The target is the protein component of bacterial ribonuclease P, the enzyme that trims the 5′ leader from precursor tRNA. Its site spans a sheet, the helices beside it and several loops, combining hydrophobic side chains with many lysines and arginines.

Target sequence: MTQFTFKKKERLKSRKTIGRLFAGGQSFGMYPLRLVFLKEEEPKSGTPVEFGVSVPKRSFKSAVARNRLKRKVREAWRLNKHQLYQRLAGKPWQYAFMVIYVAKEDLTYEVIEKAMQAMIRWFIKKNVPPHANPPEGPRPLS

The starting design is a minibinder of 78 residues: NNYEEEYEIDGGIEQYFKEEAEKAGDIESLKKQVKEILLLAAKDPELFEIAILLGYSILSEEDMKEVVKEAKEELKKQ

Structure prediction before any mutation:
Amino acid sequence: MTQFTFKKKERLKSRKTIGRLFAGGQSFGMYPLRLVFLKEEEPKSGTPVEFGVSVPKRSFKSAVARNRLKRKVREAWRLNKHQLYQRLAGKPWQYAFMVIYVAKEDLTYEVIEKAMQAMIRWFIKKNVPPHANPPEGPRPLS
Amino acid sequence: NNYEEEYEIDGGIEQYFKEEAEKAGDIESLKKQVKEILLLAAKDPELFEIAILLGYSILSEEDMKEVVKEAKEELKKQ
């Protein structure tokens, strides 16, 4: 149950962090989501990831529609972030995540959640391996 | 407030920028911040496009078009 919370400290809210995200971050697309992320090497207390979401006014003129989409994306993150958090436990670095909703349609929660899950799996595989690389193929013992 | 349903929903990242602009008291401070993000993103075309999308979550379409034009002109001088 506690692994599914989303506390204030987990929210991406700093202009300096957002600036660093765009100055040196990396991006990844998993339609309808686009992720910008940055590894933070500085010590921080409290959270493995600071997460934020944005929905462009250009795509959705209604504030109600934009807020509904932000809730869907945050809920998908809240329910699935534990898979990443357990891999980051004990690491001396943290991440900043900014997610942008890039579809022009108000897609269902199920579609958004599948994309979030895939995005998290990609991120773990690419950036947070559990251990050393697998050994090359079998070798004879000498 | 008669629009509490709309206001109660935290706007995420763009709400932070709007609160900063309200403290500054003018739209030009907000446009300058968005332009700075575009300039920071300029070396990576994908990040630049994403910064443009972010700008459209913060500024009106007209203001954002002006900011994009100004950022691109400034980048040509570099």

All structures here, and all verdicts on whether binding rises, falls or holds, come from computation rather than measurement. Each mutant is made from the baseline, the best design so far, and compared with it. Replacements are always in the binder.

Ser57 to Ile, in helix 4, gives a far lower predicted affinity. The serine hydrogen-bonds to target Ser54, whereas the mutant cannot be placed reliably on the target. Isoleucine removes the hydroxyl and adds branched bulk, so the position may need a small polar side chain.

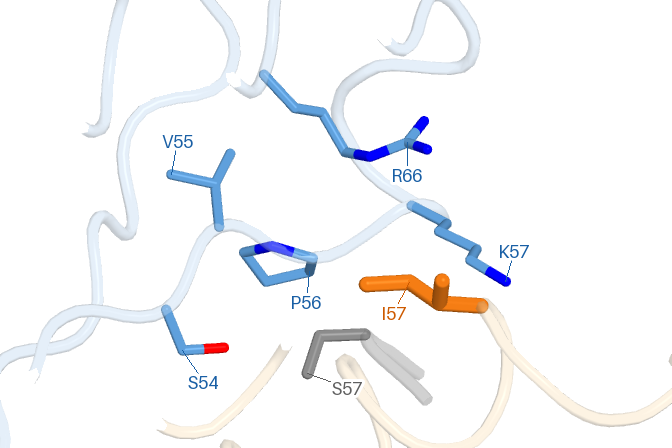
Ser57 to Ile, laid onto the earlier pose near target Ser54, Pro56 and Lys57, with the old side chain gray, the new one orange and target residues blue. Dashes in these pictures mark polar contacts in a single prediction; the text goes by what most predictions agree on, which may be fewer bonds.

Leu53 to Asp, also in helix 4, scores above the baseline. Leucine rests against target Pro56 and Ile100; aspartate keeps the proline contact and exchanges the other for a salt bridge to target Arg58. Elsewhere, binder Asp10 gains a salt bridge to target Arg74, and binder Ile13 a backbone hydrogen bond to target Val53. An acid seems to suit this basic loop, though the other adjustments may contribute. The mutant becomes the baseline.

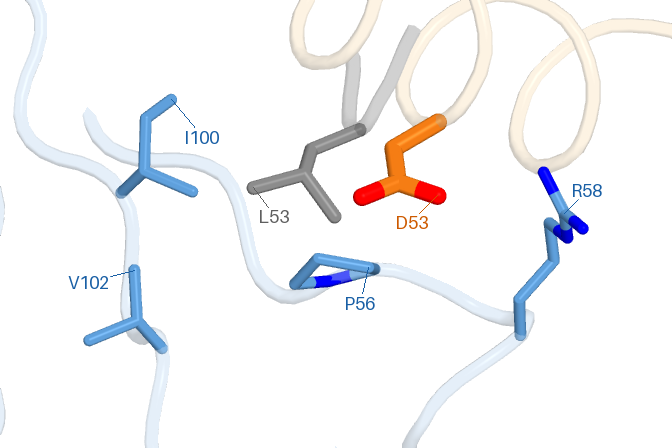
Leu53 to Asp, with target Pro56, Arg58, Ile100 and Val102.

Ile13 to Ser with Ser57 to Asp comes out far behind in the prediction. Ile13, in helix 2, lies against target Gly52, Val53 and Met98, while serine finds no lasting partner. Asp57 hydrogen-bonds to target Ser54, where the baseline's serine bonds to the backbone of target Lys57. The binder shifts and loses salt bridges to target Lys70 and Arg74. Loss of a hydrophobic anchor is a plausible cause, but the two effects cannot be separated.

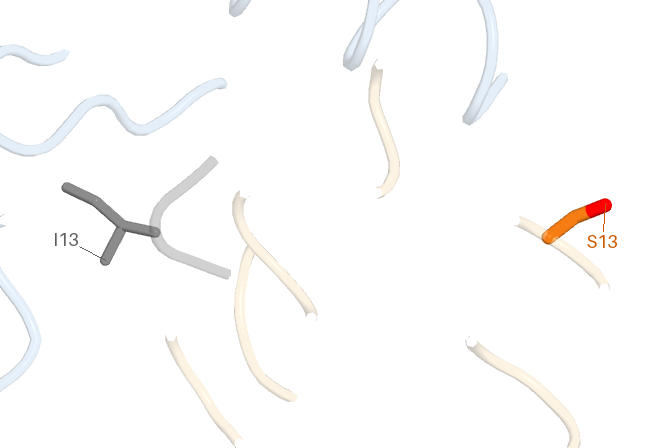
Ile13 to Ser, with the old binder laid onto the new pose and no target residue near enough to draw.

Ile50 to Met with Leu54 to Phe, both in helix 4, scores below the baseline. Both original residues touch target Phe22. Methionine leaves it and reaches target Arg34, Leu35 and Val36, while phenylalanine adds target Ile18 and Met98. The pose moves, however, breaking the salt bridge to target Arg74 and the backbone bond to target Val53. The new side chains may gain local contact by pushing the rest of the binder out of position.

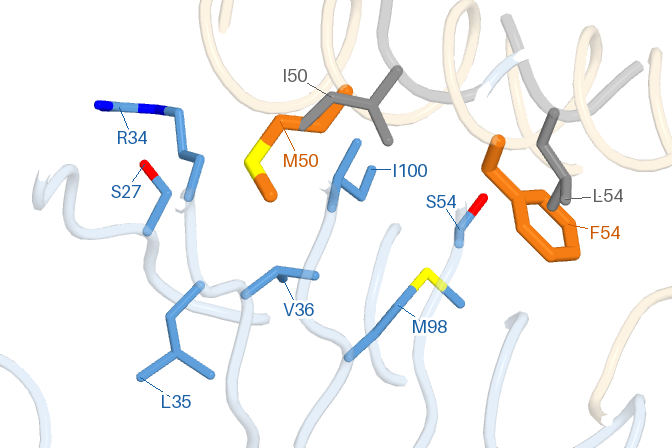
Ile50 to Met and Leu54 to Phe, with target residues including Arg34, Val36, Met98 and Ile100.

Glu5 to Trp with Phe17 to Glu is predicted to be strongly deleterious. Glu5, in helix 1, only grazes target Lys8, while Phe17, in helix 2, sits against target Ile18. No dependable pose emerges for the mutant. Putting a charge against a hydrophobic residue is probably costly, although the tryptophan may share the blame.

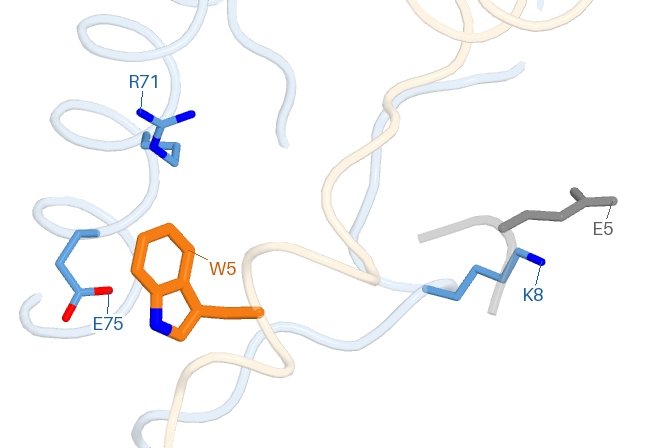
Glu5 to Trp, laid onto the earlier pose near target Lys8, Arg71 and Glu75.

Glu6 to Asn, in helix 1, is predicted to be neutral. Neither residue holds a contact with the target, which may explain the tolerance. A hydrogen bond from the backbone of binder Gly11 to target Lys70 disappears at no evident cost. The baseline keeps Glu6.

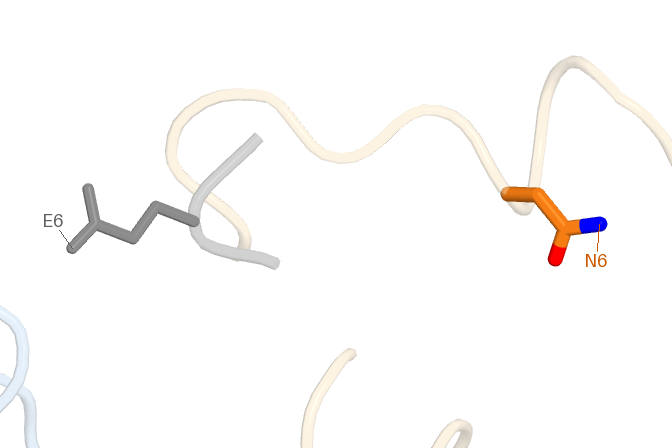
Glu6 to Asn, with the old binder laid onto the new pose and no target residue within drawing range.

With Asp10 to Glu and Ala41 to Leu, predicted affinity is far lower. Asp10, in the loop before helix 2, pairs with target Arg74, and Ala41, in helix 3, touches target Phe22. The mutant's placement is too uncertain to read contacts from. Leucine could crowd the aromatic ring, or the longer acid could spoil the salt bridge geometry.

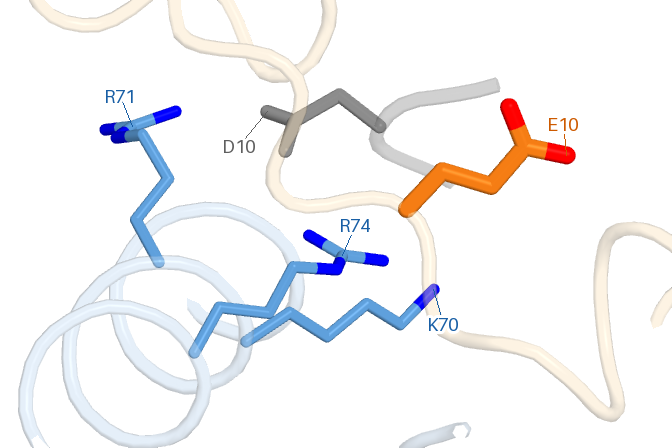
Asp10 to Glu, laid onto the earlier pose near target Lys70, Arg71 and Arg74.

Asp10 to Tyr with Leu54 to Lys comes out behind in the prediction. Tyrosine cannot keep the salt bridge and only brushes target Arg74. Lysine gives up the leucine's contact with target Phe22 for a hydrogen bond to the backbone of target Val55. In the shifted pose, binder Tyr16 gains packing, but Ile13 loses its backbone bond to target Val53. Removing an acid and adding a base may both be unhelpful on so positive a surface.

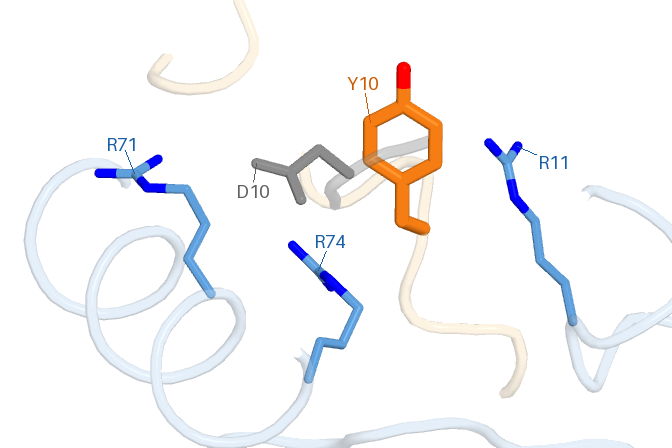
Asp10 to Tyr, with target Arg11, Arg71 and Arg74.

Ile37 to Leu in helix 3, with Ala51 to Lys in helix 4, scores far below the baseline. Both positions stay against target Phe22; leucine also reaches target Ala23, and lysine hydrogen-bonds to the backbone of target Phe22. Yet the binder is displaced, and its Ile13 loses hold of target Val53. A long side chain in place of alanine may wedge the surfaces apart, though neither replacement is tested alone.

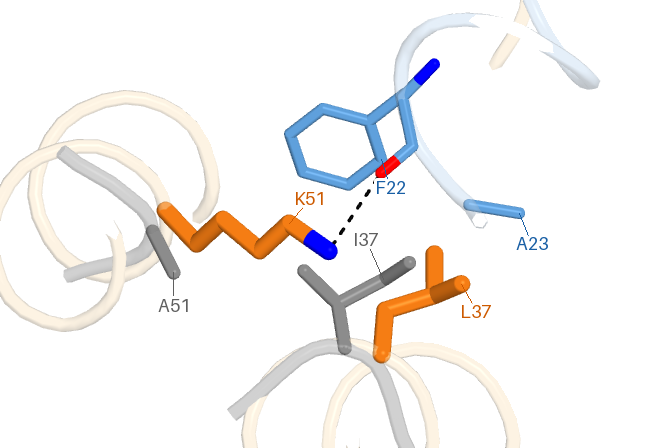
Ile37 to Leu and Ala51 to Lys beside target Phe22 and Ala23, with the old binder laid onto the new pose.

Gly12 to Ser with Tyr16 to Phe comes out ahead in the prediction. Gly12, in the loop, hardly meets the target, whereas serine lies against target Lys70 and hydrogen-bonds to it. In helix 2, phenylalanine loses the tyrosine's hydrogen bond to the backbone of target Lys13, but stays along target Lys13 to Arg15 and adds Ile18. The loop changes partners too: binder Gly11 bonds to the backbone of target Val53 instead of to Lys70, and the salt bridge of binder Asp10 moves from target Arg74 to Arg11. The gain could reflect a better seated loop, more hydrophobic contact or both. Both replacements enter the baseline.

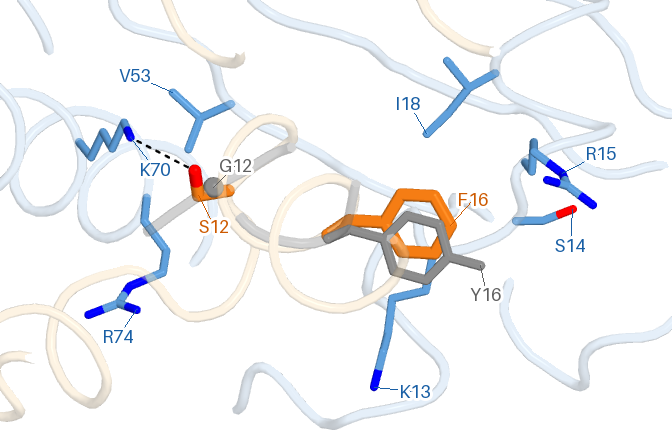
Gly12 to Ser and Tyr16 to Phe, with target residues including Lys13, Arg15, Ile18, Val53 and Lys70.

Ile9 to Asp with Asp44 to Asn, both in loops, leaves predicted affinity about the same. Ile9 touches target Asn67 and Lys70; aspartate drops the first and forms a salt bridge with the second, perhaps an even trade. Position 44 has no persistent target contact in either form. Neither replacement is kept.

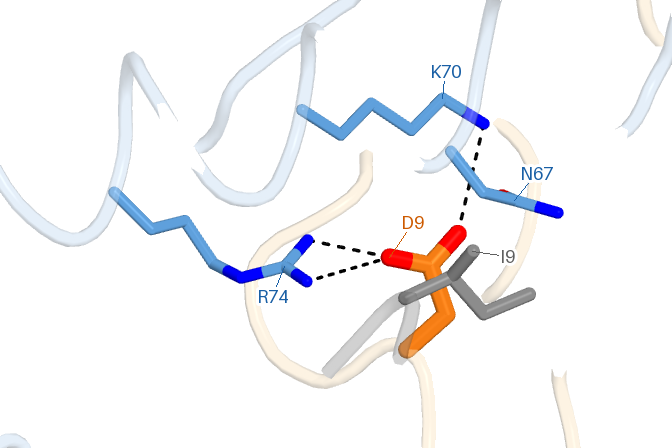
Ile9 to Asp, with target Asn67, Lys70 and Arg74.

Predicted affinity is far lower for Glu5 to Tyr with Asp53 to Trp. Position 5 goes from marginal contact to none that lasts. Tryptophan leans on target Arg58 and Val102, but the salt bridge to that arginine and the contact with target Pro56 are gone, and the pose shifts. Position 53 is the likelier cause, given its closer involvement in the interface.

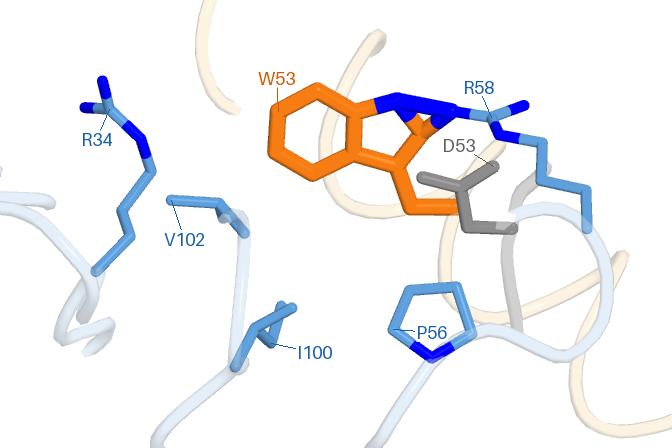
Asp53 to Trp, with target Arg34, Pro56, Arg58, Ile100 and Val102.

Glu46 to Phe with Ile50 to Val, in helix 4, is predicted to be strongly deleterious. Glu46 hydrogen-bonds to target Ser27 and forms a salt bridge with target Arg34. Phenylalanine does neither, lying instead against target Arg34 and Val102, and the binder moves. Valine retains the isoleucine's partners, target Phe22 and Ile100. This points to the lost polar bonds, without excluding a cost from the smaller valine.

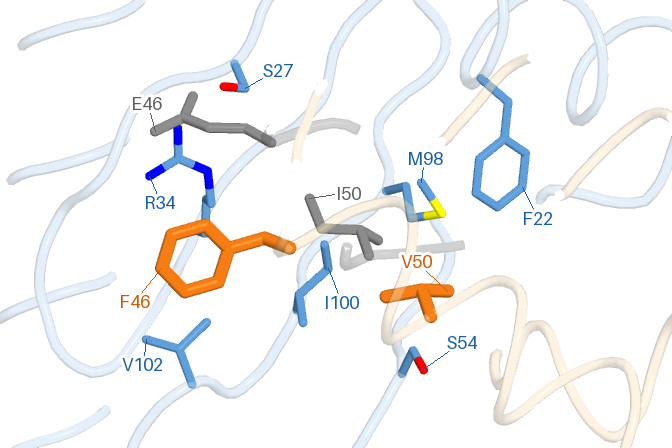
Glu46 to Phe and Ile50 to Val, with target residues including Phe22, Ser27, Arg34 and Ile100.

Tyr56 to Glu with Ser57 to Asp scores far below the baseline. Tyr56, in helix 4, lies against target Arg58, which the glutamate scarcely reaches. Asp57 keeps the hydrogen bond to the backbone of target Lys57 and adds contact with target Pro56. Extra negative charge near this basic loop apparently cannot make up for the side chains removed.

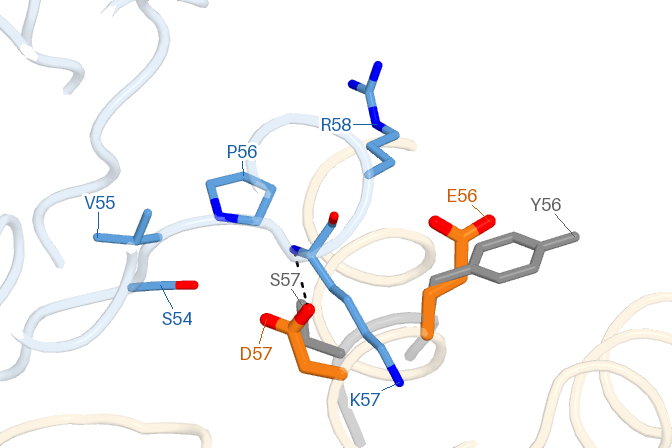
Tyr56 to Glu and Ser57 to Asp, with the target stretch from Ser54 to Arg58.

Tyr56 to Glu alone also comes out far behind in the prediction. Here glutamate does form a salt bridge with target Arg58, yet this replacement is enough for a large loss. The broad contact between an aromatic ring and arginine is probably worth more at this position than a charge pair.

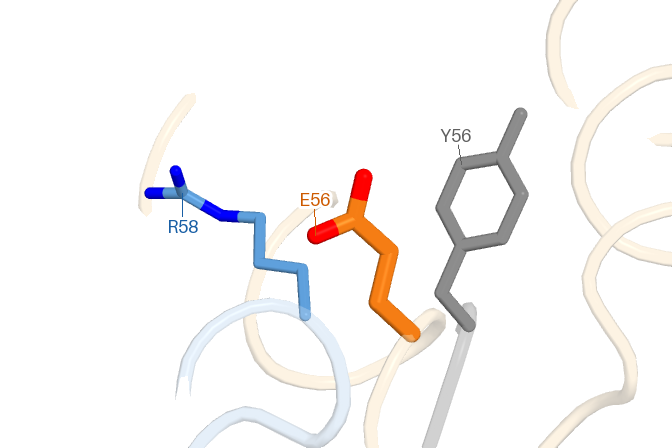
Tyr56 to Glu, with target Arg58.

Glu20 to Trp with Ser57 to Leu gives a much lower predicted affinity. Glu20, in helix 2, has no stable partner, and tryptophan gains contact with target Arg15. Leucine loses the serine's hydrogen bond to the backbone of target Lys57 and only skims the surface, while binder Asp10 loses its bonds to target Arg11 and Arg74. The result fits a preference for serine at 57, though the tryptophan's share is unknown.

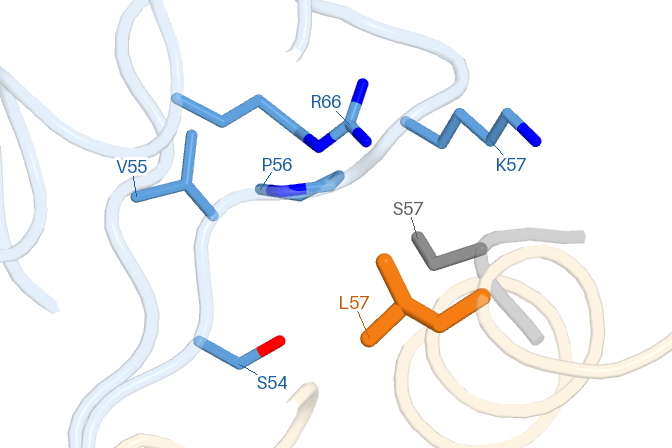
Ser57 to Leu, with target Ser54, Val55, Pro56, Lys57 and Arg66.

Ser29 to Ala, in helix 3, scores about level with the baseline. Neither side chain engages the target steadily, so the hydroxyl seems to matter little. Ser29 stays.

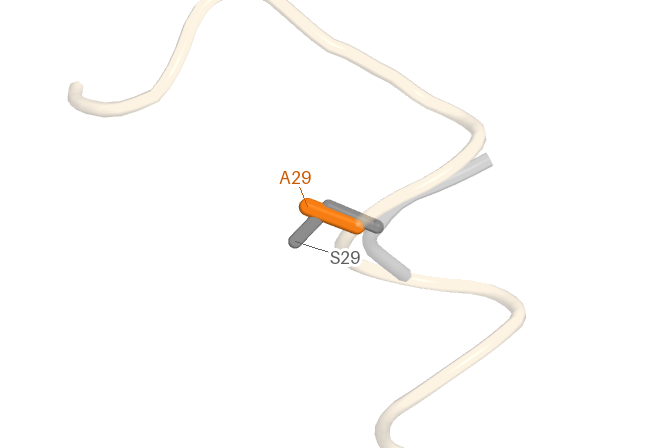
Ser29 to Ala, with no target residue close enough to show.

Glu46 to Gln with Leu47 to Met is predicted to be neutral. Glutamine gives up the salt bridge but hydrogen-bonds to both target Ser27 and Arg34. Methionine covers target Phe22 and Val36 as leucine does. Set beside the phenylalanine mutant, this suggests that hydrogen bonding matters more than charge at position 46. The baseline is unchanged.

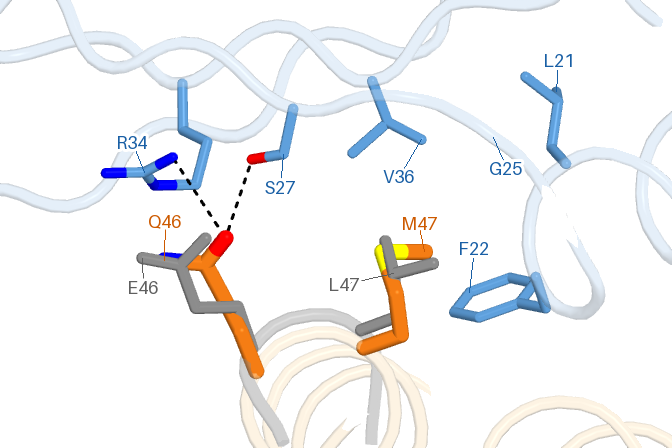
Glu46 to Gln and Leu47 to Met, with target residues including Phe22, Ser27, Arg34 and Val36.

Glu5 to Thr with Ile13 to Gln scores far below the baseline. Glu5 is peripheral, but Ile13 nestles among target Leu12, Gly52, Ser54 and Met98, with its backbone bonded to target Val53. The mutant yields no trustworthy pose. As with serine, a polar residue at 13 probably fails to serve as an anchor, although both tests include a second replacement.

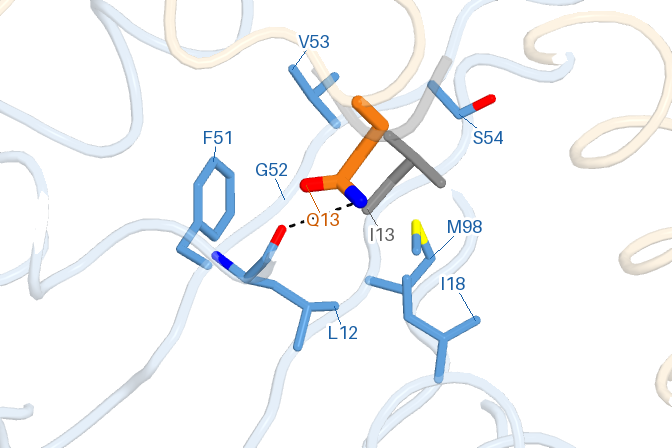
Ile13 to Gln, with target residues including Leu12, Gly52, Val53 and Met98.

The best design overall carries Gly12 to Ser, Tyr16 to Phe and Leu53 to Asp. Its predicted affinity is far higher than that of the starting design, and its interface is modelled with confidence.

Final sequence: NNYEEEYEIDGSIEQFFKEEAEKAGDIESLKKQVKEILLLAAKDPELFEIAIDLGYSILSEEDMKEVVKEAKEELKKQ

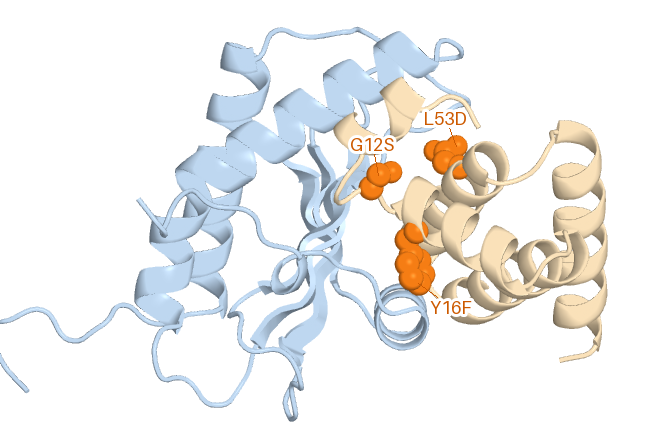
The whole final complex, with the target pale blue, the binder pale orange and the side chains that differ from the start as orange spheres.

The predictions favor a binder with a closely fitted hydrophobic center. Binder Ile13 supplies an aliphatic anchor beside target Met98, while its backbone and that of Gly11 bond to target Val53. Binder Phe16 and Phe17 cover target Ile18. Target Phe22 is enclosed by binder Ile37, Ala41, Leu47, Ile50, Ala51 and Leu54, where the favored side chains are nonpolar, and small at 41 and 51. Methionine appears tolerated at 47.

Around that center, the predictions favor specific partners: an acid at binder position 53 for target Arg58, an aromatic ring at 56 against the same arginine, a small hydroxyl at 57, and a hydrogen-bonding side chain at 46 for target Ser27 and Arg34. In the binder's loop they favor Asp10 near target Arg11 and Arg74, and Ser12, tested only together with Phe16, against target Lys70. They argue against polar residues at 13, added bulk or charge around target Phe22 and Ile18, and adding acids merely because the target is basic. New local contacts are not expected to help when they displace the binder from its existing ones.